Target sequence, molybdenum cofactor biosynthesis protein MoaD from Eubacteriales: MQVTVKLFGDLREGRFEEKTSELKENSRVIDVIKKHNLPLEEVAICMVNSEQAEFGRILQNQDTVAFSPPVGGM

Starting binder sequence, a 125-residue nanobody: EVQLVESGGGVVQPGGSLRLSCAASGFTIESFHMSWVRQAPGKGPEWVSSINAYEAKRLYADSVKGRFTISRDNSKNTLYLQMNSLRPEDTALYYCARDSFTISGSSIYRYFDHSSQGTLVTVSS

The predicted pose of the binder on its target:
């Protein structure tokens, strides 16, 4: 299955801004984090299709998954 | 209907402690990034602390690190702020807020889609 992965802030450094990733069926958000070597301590915001999501959430084909470090300011 | 109702404010001496509570209804607090914000008299709002959805990663403003602790009890649908070693400059109206995020172009933005009315914390001799 395929998902779109978006990275924000310093998570982009040495990686990408947006990429299509191939995953096994029934892959979870945490599997995407591991696949792209994202530092867990830097992942403060996780979104799936514009909803806040847990690392254990099972992904569907064509999902958009977004990861961000803490967002500053108010 | 989403509601946030805070409690626990009051008058305390410098060096004292208070615990603020924020009871949520109409949504599950575990599913949202939640924040505490304060506003001192005559000043703009200042972000104090946040706890992220699900993983409970905790974040603090530099001015409160080591003194304040954010937590939540998912079984009570309640957010907490433990405030220790209080100082006169901590005097403010404290409110809790539910965070939301908007992705626009290559940026991600935070805003508070619901806030409580606030509870006054006064730290004075």
């Amino acid at each position: 299955m395929q998902v779109t992965v978006k990275l924000f802030g310093d998570l982009r450094e040495g990686r990408f801004e947006e990429k299509t990733s191939e995953l096994k069926e029934n892959s979870r958000v945490i599997d995407v984090i591991k696949k792209h070597n994202l530092p867990l301590e830097e992942v403060a915001i996780c979104m799936v299709n514009s909803e806040q999501a847990e690392f254990g959430r099972i992904l569907q084909n064509q999902d958009t998954v977004a990861f961000s470090p803490p967002v500053g300011g108010m | 209907e989403v509601q946030l109702v805070e409690s626990g404010g009051g008058v305390v001496q410098p060096g004292g402690s208070l615990r603020l509570s924020c009871a949520a209804s109409g949504f599950t607090i575990e599913s949202f990034h939640m924040s505490w914000v304060r506003q001192a008299p005559g000043k703009g709002p200042e972000w104090v602390s946040s706890i992220n959805a699900y993983e409970a990663k905790r974040l603090y403003a530099d001015s409160v690190k080591g003194r304040f602790t954010i937590s939540r009890d998912n079984s009570k649908n309640t957010l907490y702020l433990q405030m220790n070693s209080l100082r006169p400059e901590d005097t403010a109206l404290y409110y809790c807020a539910r965070d939301s995020f908007t992705i626009s172009g290559s940026s991600i933005y935070r805003y508070f889609d619901h806030s409580s009315q606030g509870t006054l914390v006064t730290v004075s001799s």

The site comprised target strand residues F8, A44, I45, M47 and S68, helical residues R12 and E41, the loop from Q52 to F55, and the tail from P70 to M74. Binder F101, I103 and I108 lay against the largely nonpolar strand surface, while binder W47, L59, R110 and F112 met the tail. Numbering is sequential along each chain rather than by an antibody scheme.

All structures and binding effects were computed, not measured. Each candidate was made from, and compared with, the best design up to that point, termed the parent sequence. Substitutions always refer to the binder.

## Candidate 1: S106T and R110F

The S106T and R110F variant was predicted to bind less tightly than the parent sequence and was discarded. Binder F110 lay against target I45, S68 and V71 but lacked the arginine's hydrogen bond to the target G73 backbone. Binder position 106 also lost its backbone hydrogen bond to target R12, and the nanobody shifted. The added nonpolar contact apparently did not repay these polar losses.

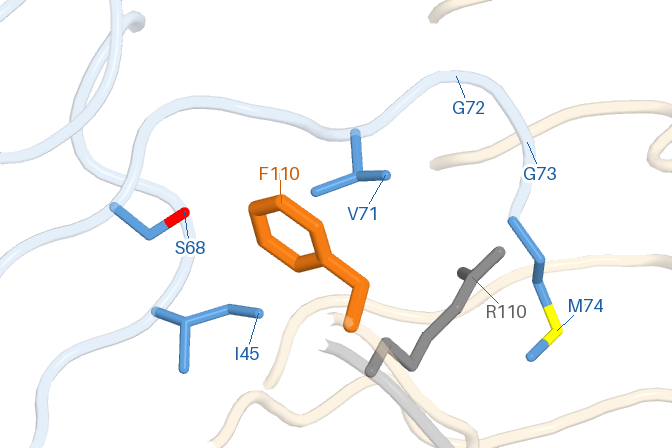
R110F beside target I45, S68, V71 and G73, with the old side chain gray, the new one orange and target residues blue. Throughout, dashed lines are the polar contacts of just the one model drawn; the text goes by what most predictions agree on, which may be fewer bonds.

## Candidate 2: F101W and I108V

F101W with I108V appeared to impair modelled binding severely, and the pair was dropped. Binder F101 had rested on target I45, M47 and Q52, and binder I108 on target F8 and S68. The variant could not be placed reliably, so crowding by tryptophan or insufficient reach by valine remained conjecture.

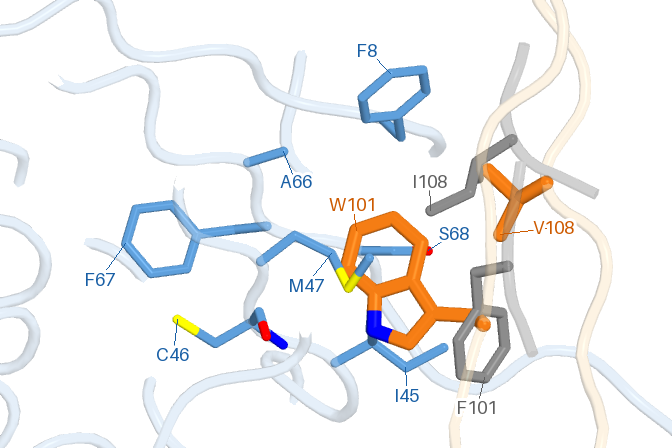
F101W and I108V near target F8, I45, M47 and S68.

## Candidate 3: Y54F and S106D

With Y54F and S106D, the computed complex seemed more loosely bound, and neither was kept. Binder F54 preserved the tyrosine's contacts with target A53 and E54. Binder D106 retained the backbone hydrogen bond to target R12 but brought a negative charge near target E17, suggesting repulsion as the cause.

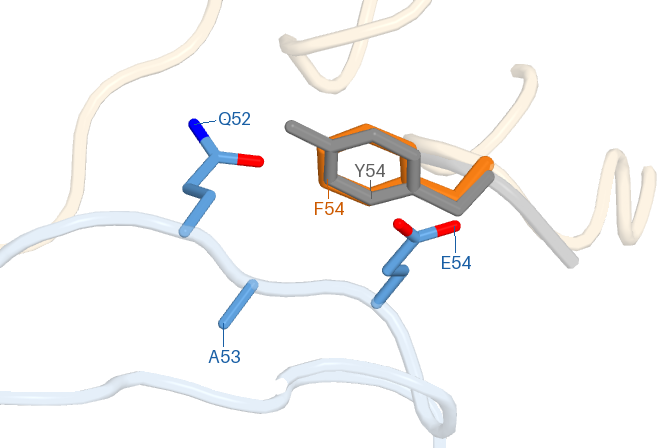
Y54F beside target Q52, A53 and E54.

## Candidate 4: Y54D and I108L

Relative to the parent sequence, Y54D and I108L made the predicted interaction neither clearly stronger nor weaker, and were not adopted. Binder D54 gave up the ring's packing against target A53 and E54, while binder L108 kept target F8 and exchanged S68 for I45. A loss and a gain may have cancelled.

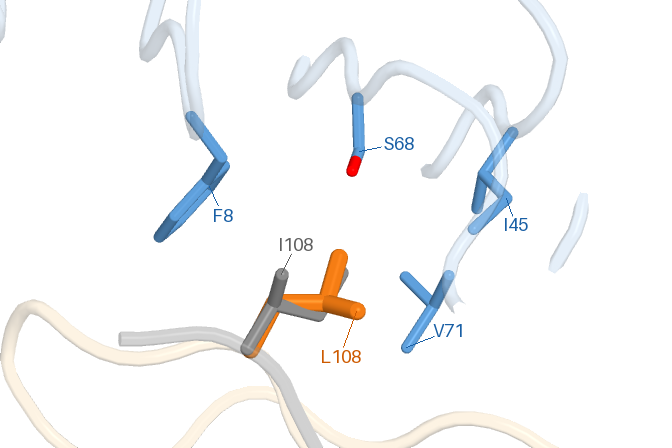
I108L among target F8, I45, S68 and V71.

## Candidate 5: Y54L and F112L

The Y54L and F112L variant was expected to bind far less tightly and was rejected. In the parent sequence, these rings had covered target A53 and E54, and target M74, respectively. Leucine offers less surface, but no dependable arrangement emerged to show which loss mattered.

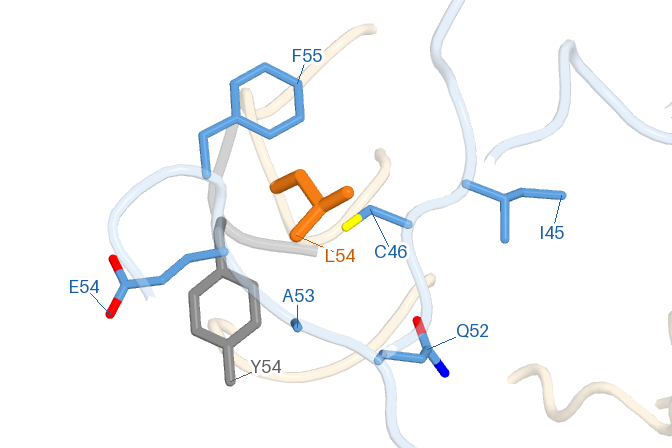
Y54L laid onto the earlier design's pose, near target Q52, A53, E54 and F55.

## Candidate 6: N52T and K57M

N52T with K57M appeared to improve predicted binding, and both entered the parent sequence. Binder N52 and K57 had hydrogen-bonded to the backbone of target A44 and E41, respectively. Their replacements both packed against target A44, with binder M57 also touching target E41, and binder H33 gained contact with target I45. Less polar side chains plausibly suited the alanine's methyl group, although neither substitution was tested alone.

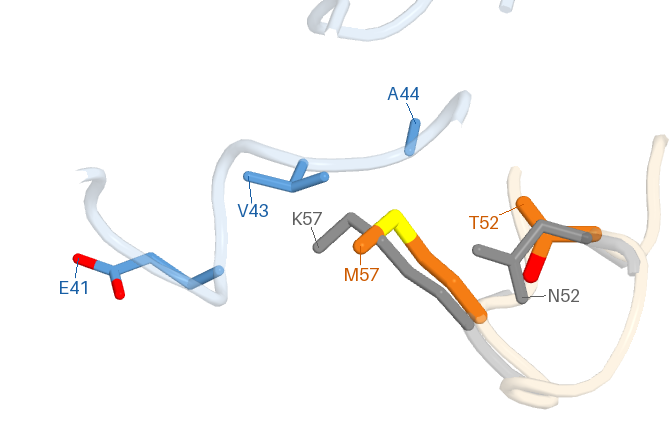
K57M and N52T beside target E41, V43 and A44.

## Candidate 7: D99E and S100K

With D99E and S100K, the modelled complex seemed about as tightly bound, so the parent sequence stood. Binder position 99 bonded to target Q52 through its backbone, which glutamate preserved. Binder position 100 only grazed that glutamine, whether as serine or lysine.

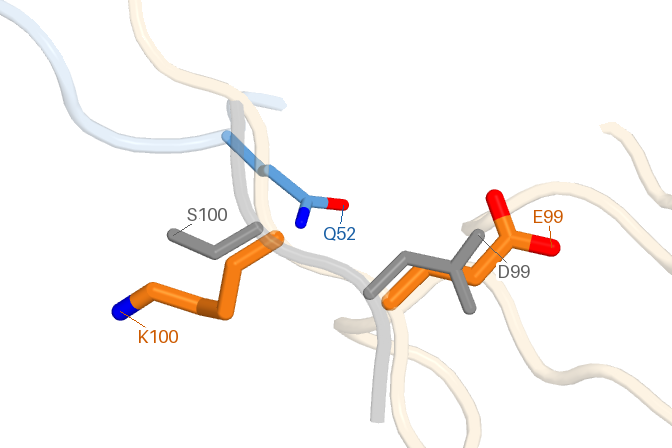
D99E and S100K near target Q52.

## Candidate 8: F32Y and Y54E

Relative to the parent sequence, F32Y and Y54E weakened the computed interaction and were set aside. Binder position 32 remained marginal to target Q52. The new glutamate lost target A53 and lay against the like-charged target E54. Repulsion was a plausible cost, which the shorter aspartate of candidate 4 may have escaped by making no steady contact.

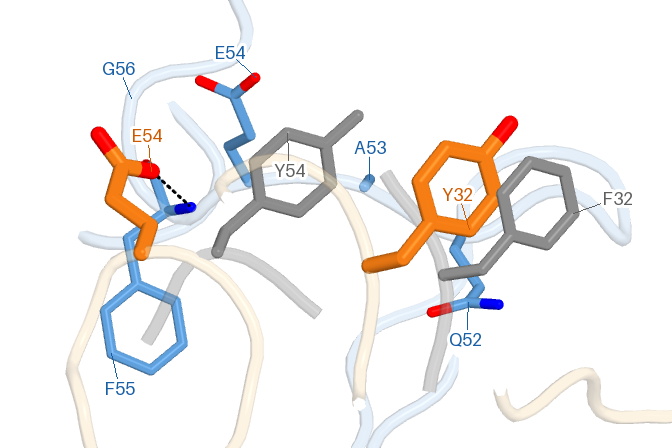
Y54E and F32Y beside target Q52, A53 and E54.

## Candidate 9: T52D and I103V

The T52D and I103V variant was predicted to bind much less tightly and was discarded. Binder T52 had contacted target A44, and binder I103 target F8. A charge beside alanine or a shorter reach toward phenylalanine could each be unfavorable, but the modelled placement was too uncertain to tell.

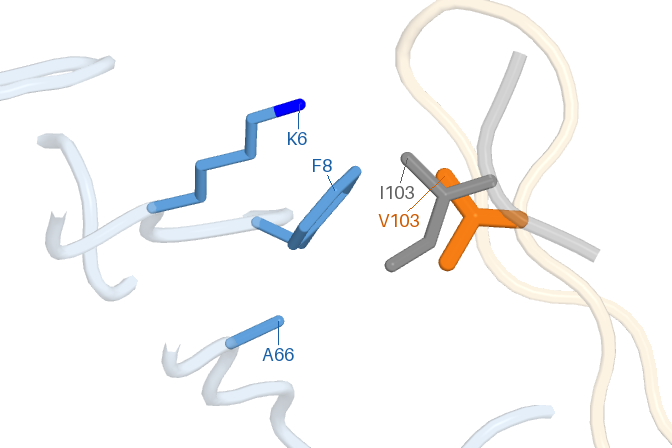
I103V near target K6, F8 and A66.

## Candidate 10: F32L and F101L

F32L with F101L appeared to impair computed binding greatly, and neither was retained. Binder position 32 stayed peripheral, whereas binder L101 kept target I45 and Q52 but no longer reached M47. The backbone hydrogen bonds from binder H33 and D99 to target Q52 also disappeared. This suggested, without isolating it, a role for the F101 ring in seating the nanobody.

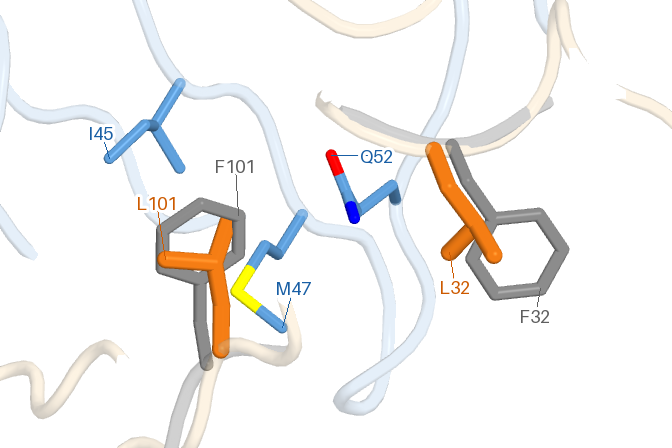
F101L and F32L beside target I45, M47 and Q52.

## Candidate 11: M57Q and I108Y

With M57Q and I108Y, the predicted complex seemed more loosely bound, and the pair was dropped. Binder Q57 hydrogen-bonded to target E42 and the E41 backbone but left A44, while binder Y108 still met target F8 and S68. The nanobody shifted, separating binder Y54 from target A53 and E54 and breaking the bond between binder H33 and target Q52. The new hydrogen bonds apparently did not compensate.

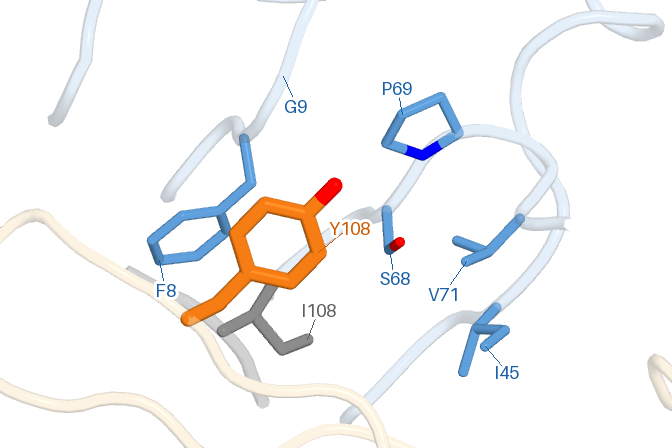
I108Y among target F8, I45, S68 and V71.

## Candidate 12: E55D and F101S

Relative to the parent sequence, E55D and F101S made the modelled interaction far weaker and were rejected. No trustworthy binding geometry was obtained. Serine would leave target I45 and M47 with little nonpolar cover, consistent with candidate 10, but shortening binder E55, which had touched target F55, may also have contributed.

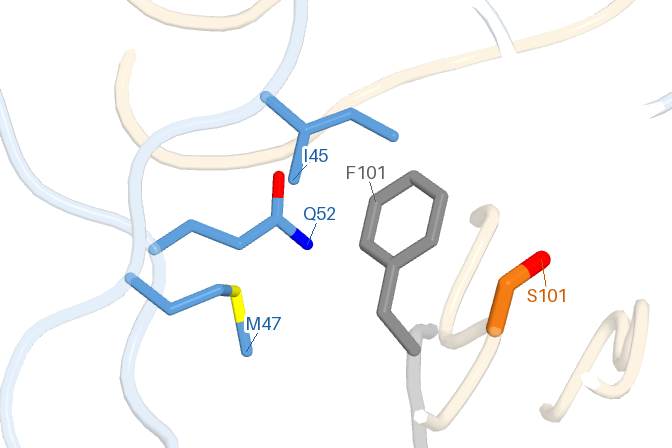
F101S laid onto the earlier design's pose, beside target I45, M47 and Q52.

## Candidate 13: H33G and I103W

The H33G and I103W variant was expected to bind more tightly and became the parent sequence. Where binder I103 had met only target F8, tryptophan spread across target K6, F8, M47 and A66. Binder G33 lost the histidine's packing on target I45 and M74 but kept the backbone hydrogen bond to target Q52, which binder A53 now also touched. The broad indole plausibly suited the strand surface, though removing histidine may have helped too.

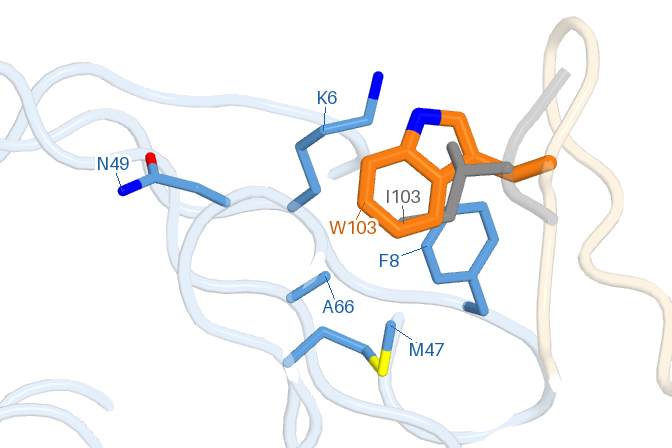
I103W against target K6, F8, M47 and A66.

## Candidate 14: A53R and R110T

A53R with R110T appeared to impair predicted binding sharply, and both were discarded. Binder R53 hydrogen-bonded to the backbone of target A44 and A53, but the nanobody moved, losing the bond from binder G33 to target Q52 and the packing of binder Y54 on target A53 and E54. Binder T110 kept target V71 without the arginine's reach to target G72 and M74. Disruption at both the loop and the tail probably outweighed the new bonds.

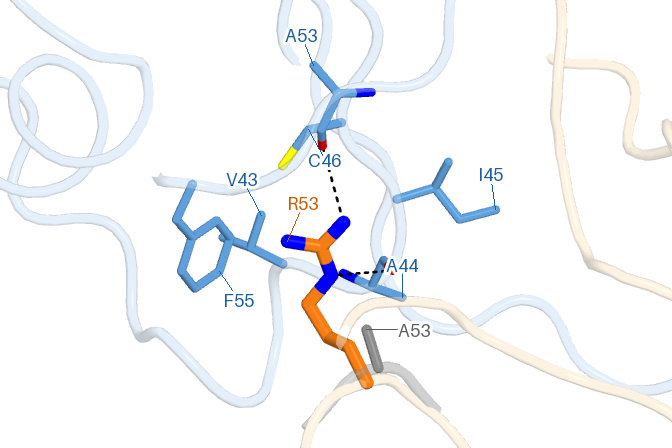
A53R near target A44, A53 and F55, with the old binder laid onto the new pose.

## Candidate 15: A53N and M57K

With A53N and M57K, the computed complex seemed more loosely bound, and neither was kept. Binder N53 only brushed target Q52, where alanine had packed. The restored lysine regained its hydrogen bond to the target E41 backbone and touched A44 and P70, but lacked methionine's packing along target E41 to V43. As in candidates 6 and 11, packing seemed preferable to hydrogen bonding here.

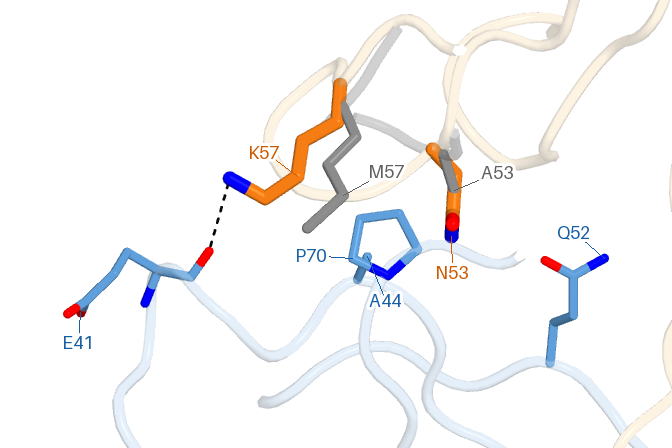
M57K and A53N near target E41, A44, Q52 and P70, with the old binder laid onto the new pose.

## Candidate 16: Y54T and G105F

Relative to the parent sequence, Y54T and G105F made the predicted interaction much weaker and were dropped. Binder T54 kept target E54 but lost target A53, and binder A53 parted from target Q52. Binder F105 scarcely reached target K6 and F8. These modest contact changes did not explain so large a decline.

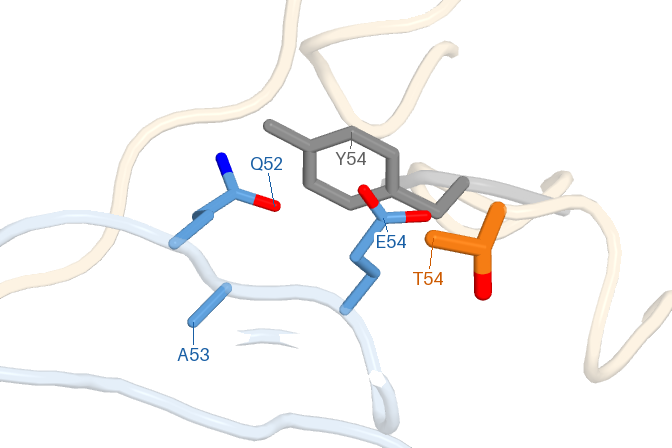
Y54T beside target Q52, A53 and E54.

## Candidate 17: E55N and I108L

The E55N and I108L variant was predicted to bind more tightly and became the parent sequence. Binder E55 had by then no stable contact, whereas the neutral asparagine hydrogen-bonded to the target V43 backbone. Binder L108 kept target F8 and S68 and added I45 and V71, and binder R110 gained a bond to the target V71 backbone. Leucine's branching may have fitted this nonpolar patch better, but I108L had brought no net gain alongside Y54D, so the credit remained with the pair.

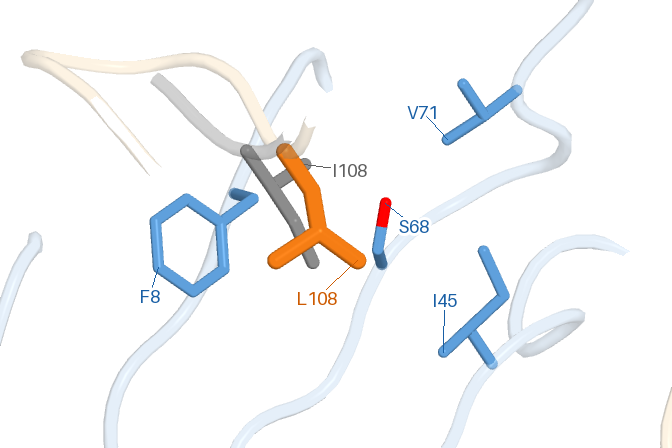
I108L against target F8, I45, S68 and V71.

## Candidate 18: G33Y and W103I

G33Y with W103I appeared to have essentially no effect on modelled binding, and the parent sequence was retained. Binder I103 held target F8 but lost K6. Binder Y33 preserved the backbone hydrogen bond to target Q52, packed against target I45 and bonded to the target V71 backbone, possibly offsetting the loss of tryptophan.

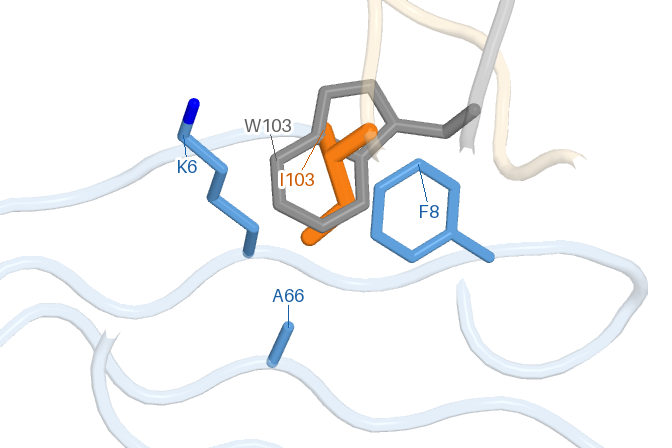
W103I near target K6, F8 and A66.

## Final design and target preferences

The best design was candidate 17, which carried H33G, N52T, E55N, K57M, I103W and I108L. It was predicted to bind far better than the starting nanobody, with a confidently modelled interface.

Final binder sequence: EVQLVESGGGVVQPGGSLRLSCAASGFTIESFGMSWVRQAPGKGPEWVSSITAYNAMRLYADSVKGRFTISRDNSKNTLYLQMNSLRPEDTALYYCARDSFTWSGSSLYRYFDHSSQGTLVTVSS

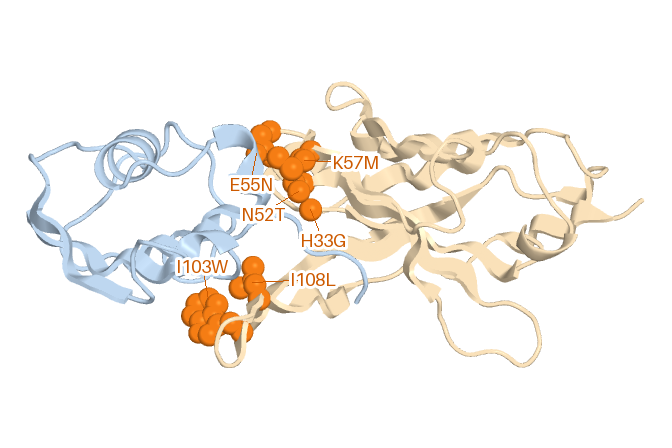
The whole final complex, with the target pale blue, the binder pale orange and side chains that differ from the start as orange spheres.

Because substitutions came in pairs, preferences at single positions remained inferences. The predictions favored nonpolar cover of the target's strands: binder F101 on target I45 and M47, binder L108 among target F8, I45 and V71, and binder W103 over target K6 and F8, although isoleucine served about as well there when paired with binder Y33. Around target A44, they favored binder T52 and M57 for packing, with a neutral N55 bonding to the target V43 backbone.

At the target loop, the favored arrangement kept backbone hydrogen bonds from binder positions 33 and 99 to target Q52, a small alanine at binder position 53 and, less certainly, tyrosine at 54. At the tail, it kept the aromatic binder W47 and F112 on target M74, and binder R110 as a hydrogen-bond donor to the target backbone. The predictions disfavored replacing binder F101 or R110, placing acidic side chains close to target E17 or E54, and gaining new contacts at the expense of the hydrogen bonds to target Q52.